# Editing an antibody Fv against a bacterial PAAR domain-containing protein

Target, a bacterial PAAR domain-containing protein: MPGTVLHTGTIASCPHGGILTVVKTTSPRVSVSYMPVAVLTDQGLVAGCAFTLPDGKPQPCVTTRWIAAATRIRVNGQPVLINPVTALCLSAEQIPGGPPIIAASQSRVMGT

Starting Fv, with heavy (HC) and light (LC) chains each numbered sequentially: VH: QVQLQQSGPDVVRPGVSVKISCKGSGYTFTNHYMHWVKQSHAKSLEWIGVIRPSKGRTKYNQKFKGKAAITVDKSSSTAYLELARLTSEDSAIYYCASDDYHNGDVYWGQGTSVTVSS VL: DIVLTQSPATLSVTPGDSVSLSCRASQTVYEKVHWYQQKSHESPRLLIKYALIPSSGIPSRFSGSGSGTDFTLSINSVETEDFGMYFCQQNLRTPYTFGAGTKLELK

The two are predicted to dock like this:
């Protein structure tokens, strides 16, 4: 399976340095590295974004919209999010700031 | 496919003004920001400013305030850069660049050469 | 104004070489850096957006890395069509600014 499965411990940001955190909207059924696996219906929350539109209007990213996920891999009927992911970081007014940046070299299985 | 077609080259005398056009096609004109960029003989690139076509709102590099004026005509999907009171330092290639801020893609016109000669 | 310093100013290589081009910002720009290629007599072409993401249609030999103040454009196995100027640009704060460029040329 190419690509890294996203989970609640995934290190990610918006393209403006805001910290992206994956939050489960349903009870977790499957974990990677002891972290629940992210699915299409889960929410990304962004904090600390300083994005402005080119004319200077502030539009900090606050959430994500996940657009595409793996179609063959599902958890509770929902597609699993796999990096590279198709998504947008959005402001409170739903203005896209750009795609999220997942630490692509950060693929860690928590085995002990 | 986004395309930006700029007006042809201008050779002008000092002290006049010129107006450069940039016609956009292959996208919804009001969904992108339109930037203008100057490239001088030293190959340096300088951002002049930007307009939001849907609102008419502009932002300028302070260096170009009083020199450059950016406008749009939404009905013809055309952006304009007017350069006032030209001097030899204004001789450059001027680019329009369409900024799809929804995904970070930027598309450039072919450039318009302005030559100010005495 | 945020100053972008590109190095080296000129990079002379043989096709097949792998190279790295540096761009350093005078203050953090997070990931708000684009990389452009400009061949002789052409307009700039977007290669890498947001420091890391290749633009559509860009050959896989081009990649970007870095965050904050230090950014790198890498070309794995330079081809003859790659010779030209390379610029970084920050788009975090107006005025947006460009580096002075790195010229990639045949050795």
């Amino acid at each position: 399976m190419p690509g890294t499965v996203l989970h609640t411990g995934t290190i990610a940001s918006c393209p403006h340095g805001g910290i992206l955190t994956v939050v489960k909207t349903t009870s977790p059924r499957v974990s990677v590295s002891y972290m629940p696996v992210a699915v299409l219906t889960d929410q990304g929350l962004v904090a600390g974004c300083a994005f402005t539109l080119p004319d200077g209007k502030p539009q900090p990213c606050v959430t994500t919209r996940w657009i595409a996920a793996a179609t063959r891999i599902r958890v509770n009927g929902q597609p699993v999010l796999i990096n590279p992911v198709t998504a947008l970081c959005l402001s409170a007014e739903q203005i896209p700031g750009g795609p999220p940046i997942i630490a692509a070299s950060q693929s860690r299985v928590m085995g002990t | 496919q986004v395309q930006l077609q700029q007006s042809g080259p201008d050779v002008v005398r000092p002290g006049v003004s010129v107006k450069i056009s940039c016609k956009g096609s292959g996208y919804t004109f009001t969904n992108h920001y339109m930037h203008w960029v100057k490239q001088s003989h030293a190959k340096s690139l300088e951002w002049i400013g930007v307009i939001r076509p849907s609102k008419g709102r502009t932002k300028y590099n302070q260096k170009f305030k009083g020199k450059a004026a950016i406008t749009v005509d939404k009905s013809s999907s055309t952006a304009y850069l007017e350069l006032a009171r030209l001097t030899s330092e204004d001789s450059a290639i001027y680019y329009c660049a369409s900024d799809d801020y929804h995904n970070g893609d930027v598309y450039w016109g072919q450039g318009t050469s302005v030559t100010v000669s005495s | 104004d945020i100053v972008l310093t590109q190095s080296p100013a000129t990079l002379s290589v043989t096709p097949g070489d792998s190279v790295s081009l540096s761009c350093r910002a005078s203050q953090t720009v997070y990931e708000k850096v684009h990389w452009y290629q400009q061949k002789s007599h052409e307009s700039p072409r977007l290669l890498i957006k947001y420091a890391l993401i290749p633009s559509s249609g860009i050959p896989s030999r081009f990649s970007g890395s870095g965050s904050g103040t230090d950014f790198t454009l890498s070309i794995n196995s330079v081809e003859t069509e790659d010779f030209g100027m390379y610029f970084c640009q920050q788009n975090l704060r107006t005025p947006y600014t460009f580096g002075a460029g790195t010229k990639l040329e045949l050795k």

All structures and binding outcomes here were predicted by computation, not measured.

## Step 1: LC Y50E

LC Tyr50 lay against the target's Gly98 and Pro99. In the prediction, the Y50E variant seemed to bind less strongly than its parent, the starting design, which was kept. The variant could not be placed reliably, but a charged glutamate was probably a poor substitute for a ring on this glycine-proline surface.

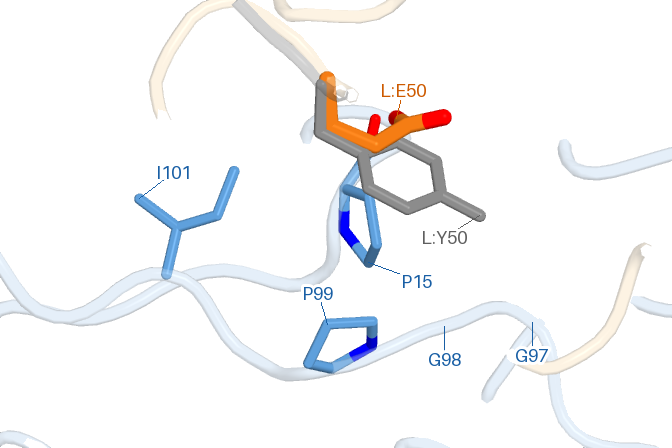
LC Y50E overlaid on the parent's pose near Gly98 and Pro99, with the old side chain gray, the new one orange and target residues blue. Here and below, any dashes link polar atoms that lie close in one sampled model; the text goes by what most predictions agree on, which may be fewer bonds.

## Step 2: HC Y33N/H35R and LC Y96G

All three original residues touched target Pro54, and HC Tyr33 also met Leu53 and hydrogen-bonded to Asp55. The predicted effect on binding was severely detrimental, and the parent stayed. No dependable pose emerged. The edits may have dismantled an aromatic cradle around the proline, though their shares could not be separated.

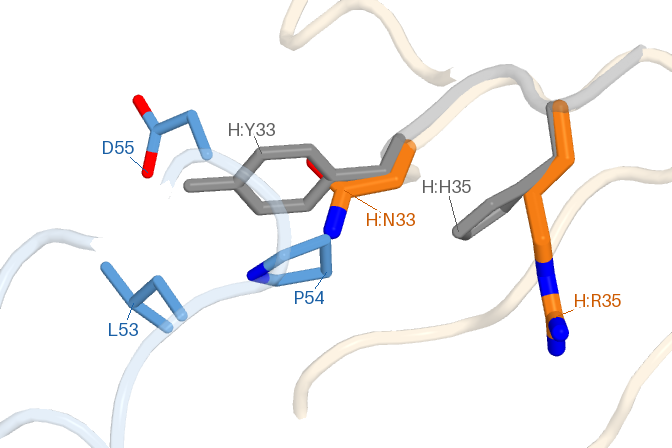
HC Y33N/H35R overlaid on the parent's pose beside target Leu53, Pro54 and Asp55.

## Step 3: LC E31H

LC Glu31 rested on target Ile101. The E31H variant showed better predicted binding and became the parent. The histidine kept that contact, packed against target Pro15 and formed a backbone-to-backbone hydrogen bond with it. A largely neutral ring probably suited these nonpolar neighbors better than a carboxylate.

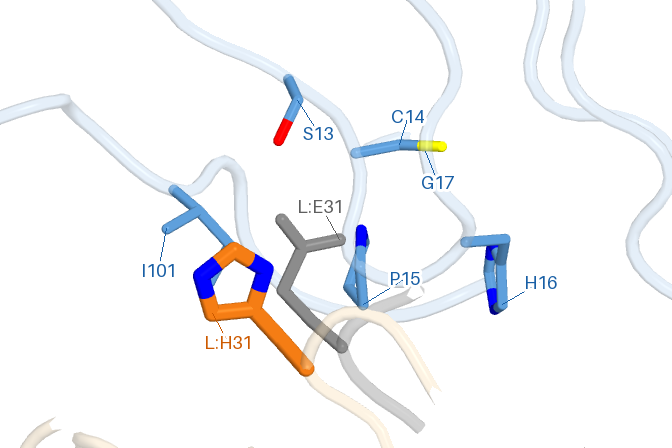
LC E31H beside target Pro15 and Ile101.

## Step 4: HC H102R and LC Y30H

HC His102 touched target Pro96, while LC Tyr30 lay against target His16 and Gly17. With these edits the modelled affinity rose, and both were carried forward. The new residues kept the same neighbors, and LC His30 added a hydrogen bond to the His16 backbone. That bond may have helped, but neither edit was tested alone.

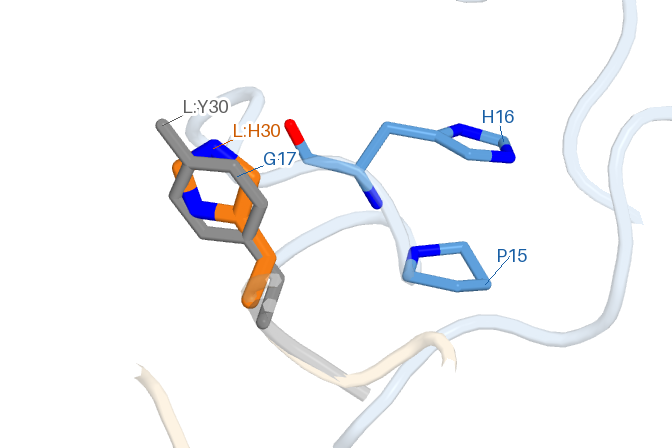
LC Y30H beside target Pro15, His16 and Gly17.

## Step 5: HC Y33F/N103Y and LC Y96F

HC Tyr33 covered target Leu53, Pro54 and Asp55, hydrogen-bonding to the last. LC Tyr96 touched Pro54, and HC Asn103 had no lasting contact. Binding was expected to increase relative to the parent, and all three edits were adopted.

Both phenylalanines preserved the packing, though the hydrogen bond disappeared, and HC Tyr103 reached target Leu88 and Pro96. Elsewhere, HC Arg52 gained a salt bridge to target Asp55, HC Tyr101 met target Phe51, and HC Arg102 formed a backbone hydrogen bond with target Gly98. Broader nonpolar coverage plausibly contributed, but the credit belonged to the set.

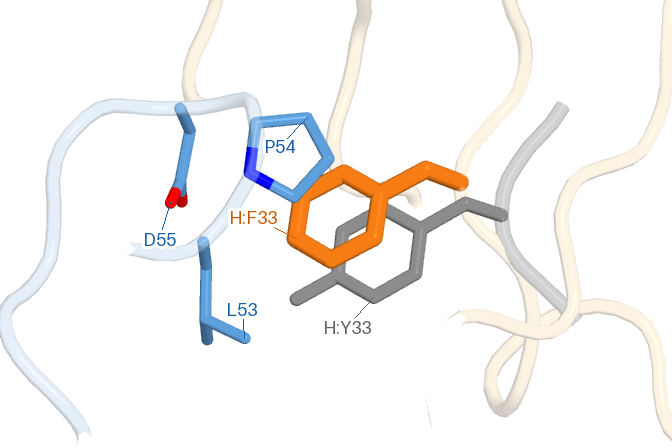
HC Y33F beside target Leu53, Pro54 and Asp55.

## Step 6: HC H35D and LC H31K

HC His35 touched target Pro54, and LC His31 engaged target Pro15 and Ile101. Predicted binding after the edits was greatly reduced, so both were dropped. HC Asp35 made no stable contact, LC Lys31 kept the backbone bond but lost its packing against Pro15, and HC Lys59 left target Asp55. Charged groups were probably ill suited to these proline contacts.

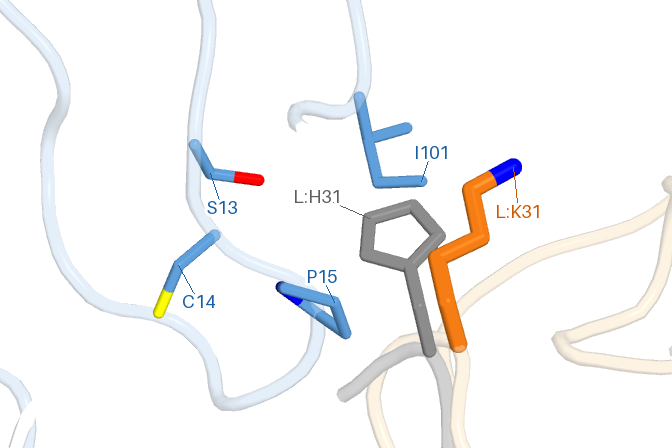
LC H31K beside target Pro15 and Ile101.

## Step 7: HC R52S/Y101A/R102Y

HC Arg52 paired with target Asp55, close to the like-charged Lys57. HC Tyr101 covered target Phe51, Leu53 and Ile95, and HC Arg102 met target Pro96 and Gly98. The modelled variant seemed to bind less strongly than the parent and was set aside. The serine and alanine only grazed the target, while HC Tyr102 kept Pro96 without the backbone bond to Gly98. Any of these losses could have contributed.

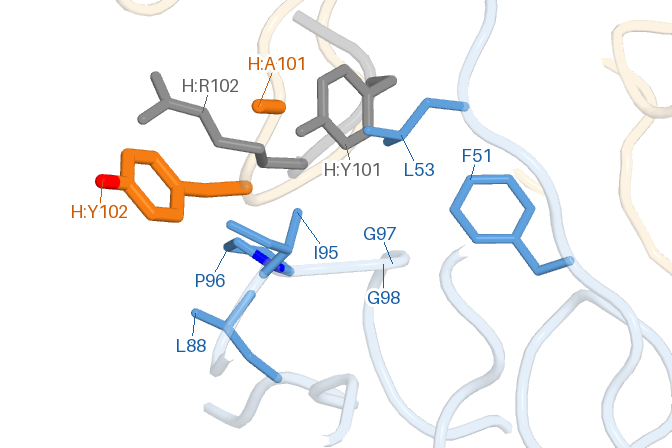
HC Y101A/R102Y near target Phe51, Leu53, Ile95, Pro96 and Gly98.

## Step 8: HC Y103K and LC Y50F

HC Tyr103 sat on target Leu88 and Pro96, and LC Tyr50 on target Pro15, Gly98 and Pro99. The computed effect on binding was detrimental, leaving the parent in place. LC Phe50 retained its neighbors, but HC Lys103 found no steady partner and HC Tyr101 lost target Phe51. This pointed toward the lysine, without excluding a role for the missing hydroxyl.

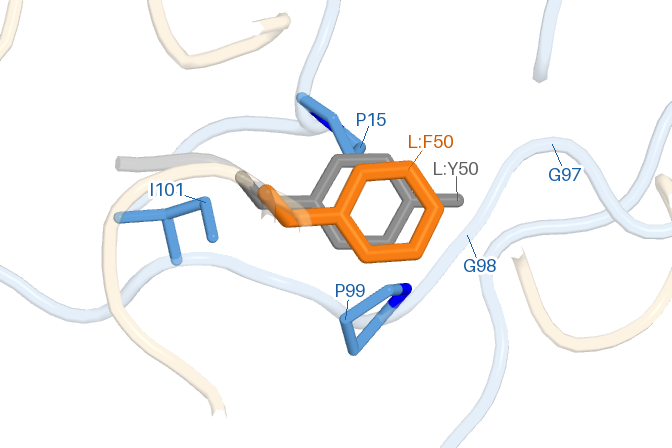
LC Y50F beside target Pro15, Gly98 and Pro99.

## Step 9: HC R57L and LC I53S/F96L

HC Arg57 formed a salt bridge with target Asp55, while LC Ile53 and LC Phe96 touched target Pro99 and Pro54, respectively. The variant showed much poorer predicted binding and was discarded. HC Leu57 merely brushed Asp55, both LC positions disengaged, and HC Tyr101 lost target Phe51. Removing a charge pair along with packing on both prolines likely compounded the cost.

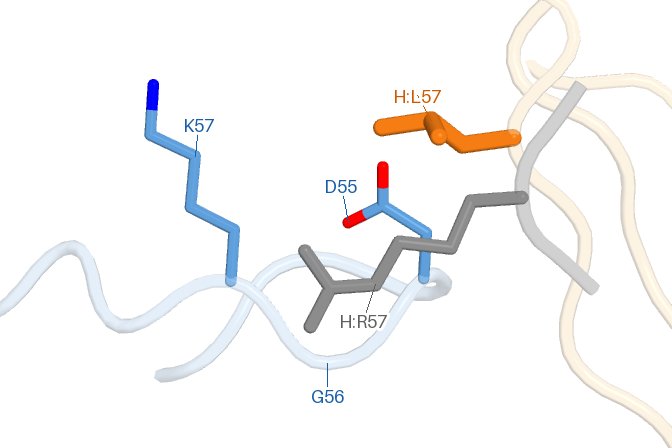
HC R57L beside target Asp55, Gly56 and Lys57.

## Step 10: LC H31N/Y50I/I53V

Between them, the original residues covered target Pro15, Gly98, Pro99 and Ile101. With these edits the computed affinity fell sharply, and the parent was retained. LC Asn31 preserved the histidine's contacts, but LC Ile50 lost Gly98 and LC Val53 no longer held Pro99. The HC Arg57 salt bridge and the contact of HC Tyr101 with target Phe51 also vanished, suggesting that smaller LC side chains loosened the wider interface.

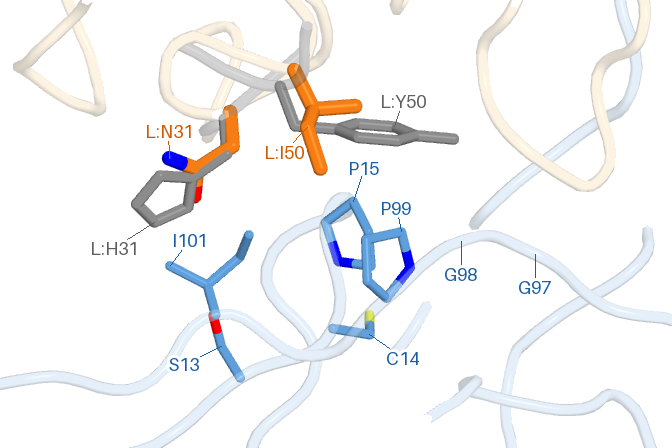
LC H31N/Y50I near target Pro15, Gly98, Pro99 and Ile101.

## Step 11: HC F33D

HC Phe33 spanned target Leu53, Pro54 and Asp55. With aspartate there, binding was expected to decrease greatly, and the edit was dropped. The new residue had no stable contact and the pose shifted. HC His35 left Pro54 as LC Thr94 met it, HC Arg52 lost its salt bridge, and HC Arg57 replaced it near target Lys57. Lost ring packing and repulsion from Asp55 were plausible causes.

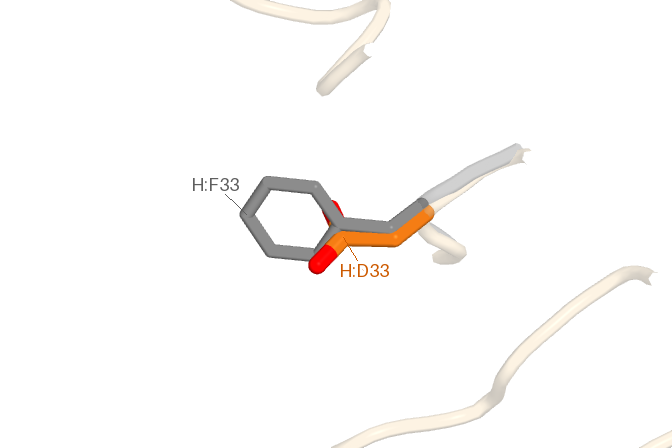
HC F33D with the parent overlaid on the new pose and no target residue near enough to draw.

## Step 12: HC F33V

Valine replaced the same ring over target Leu53, Pro54 and Asp55. Predicted binding after F33V was much reduced, so the parent stood. HC Val33 reached only Pro54, and HC Tyr101 lost target Phe51 and Ile95. Nonpolar character was apparently insufficient without the ring's reach.

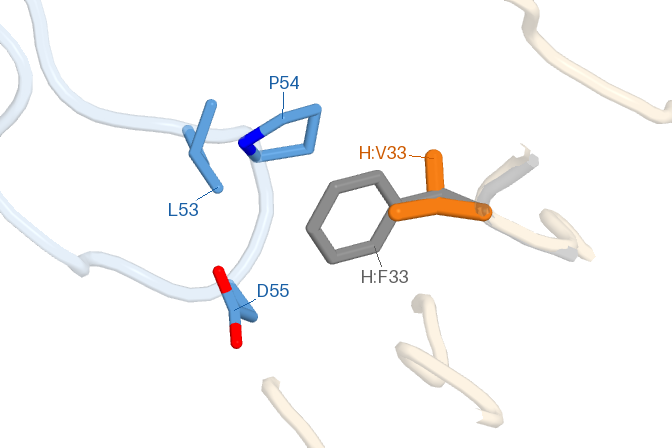
HC F33V beside target Leu53, Pro54 and Asp55.

## Step 13: HC R52T/Y101F/Y103M

HC Arg52 paired with target Asp55, HC Tyr101 covered target Phe51, Leu53 and Ile95, and HC Tyr103 met target Leu88 and Pro96. In the model, the variant seemed to bind less strongly than the parent and was not kept.

HC Thr52 hydrogen-bonded to Asp55, HC Phe101 missed Phe51, and HC Met103 only skimmed Leu88. HC Arg102 lost its backbone bond, while LC His30 regained a bond to the target His16 backbone that the parent lacked. The new hydrogen bonds probably did not offset the lost salt bridge and packing.

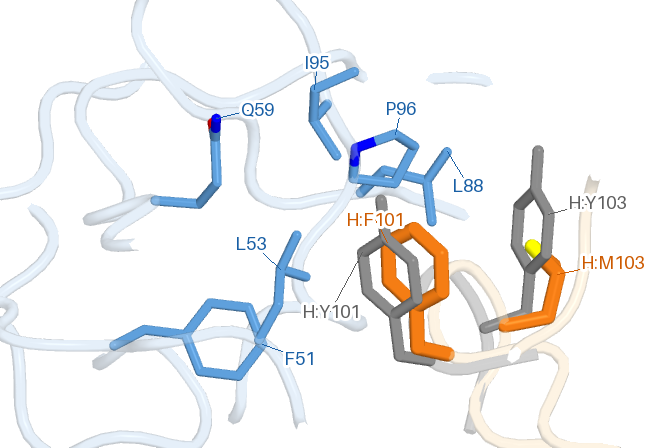
HC Y101F/Y103M near target Phe51, Leu53, Leu88, Ile95 and Pro96.

## Step 14: HC F33G

Glycine replaced HC Phe33, which lay across target Leu53, Pro54 and Asp55. The predicted effect on binding was strongly detrimental, and the parent remained. The glycine made no lasting contact, and although HC Arg52 now touched Leu53, HC Tyr101 lost target Phe51 and Ile95. As with valine, this suggested that the ring also helped seat HC Tyr101.

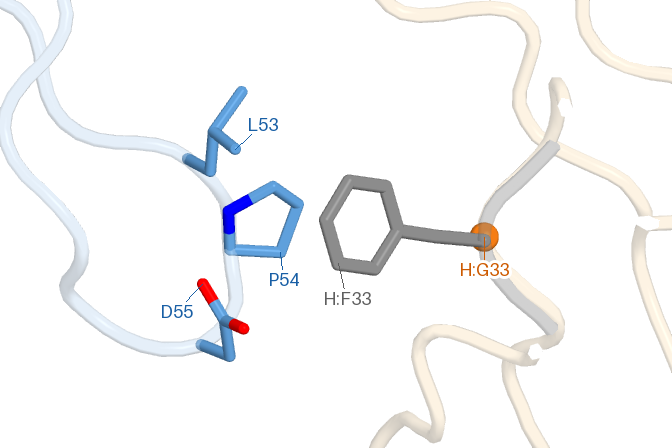
HC F33G beside target Leu53, Pro54 and Asp55.

## Step 15: HC Y101G and LC H30K

HC Tyr101 rested on target Phe51, Leu53 and Ile95, and LC His30 on target His16 and Gly17. The variant showed far poorer computed binding and was rejected. Both replacements made only glancing contacts, and LC His31 and LC Lys32 let go of target Pro15. Two patches probably weakened together, so neither edit could be blamed alone.

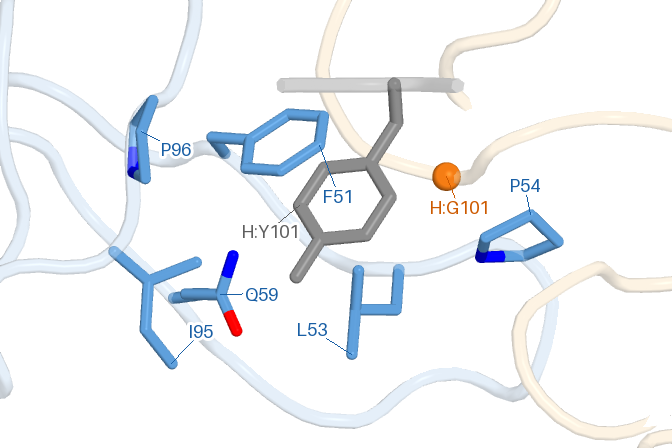
HC Y101G near target Phe51, Leu53, Pro54 and Ile95.

## The best design and what the predictions favored

The best design arose in step 5 and carried HC Y33F/H102R/N103Y and LC Y30H/E31H/Y96F. It had a confidently modelled interface and was predicted to bind far better than the start.

Final sequence: VH: QVQLQQSGPDVVRPGVSVKISCKGSGYTFTNHFMHWVKQSHAKSLEWIGVIRPSKGRTKYNQKFKGKAAITVDKSSSTAYLELARLTSEDSAIYYCASDDYRYGDVYWGQGTSVTVSS VL: DIVLTQSPATLSVTPGDSVSLSCRASQTVHHKVHWYQQKSHESPRLLIKYALIPSSGIPSRFSGSGSGTDFTLSINSVETEDFGMYFCQQNLRTPFTFGAGTKLELK

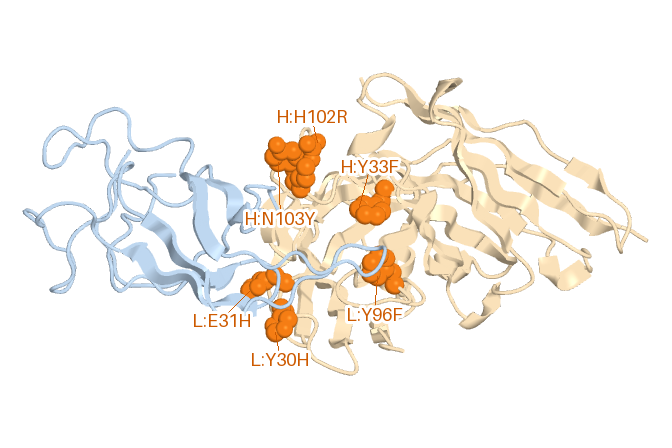
The final complex, with the target pale blue, the binder pale orange and side chains changed from the start as orange spheres.

The predictions favored rings around target Pro54, supplied by HC Phe33, HC His35 and LC Phe96. The evidence was clearest at HC 33, where aspartate, valine and glycine each carried a large predicted cost. Next to this cradle, positive side chains at HC 52 and HC 57 paired with target Asp55.

Tyrosines at HC 101 and HC 103 covered the target's nonpolar Phe51, Leu53, Leu88, Ile95 and Pro96, while HC Arg102 bonded to Gly98 through its backbone. Around target Pro15, His16 and Pro99, the favored arrangement was histidine at LC 30 and LC 31, tyrosine at LC 50 and isoleucine at LC 53. Except at HC 33, LC 31 and LC 50, these preferences rested on combined edits.

The predictions argued against shrinking the aromatic side chains, replacing the partners of Asp55 with neutral residues, and placing charge at HC 33, HC 35, HC 103, LC 31 or LC 50.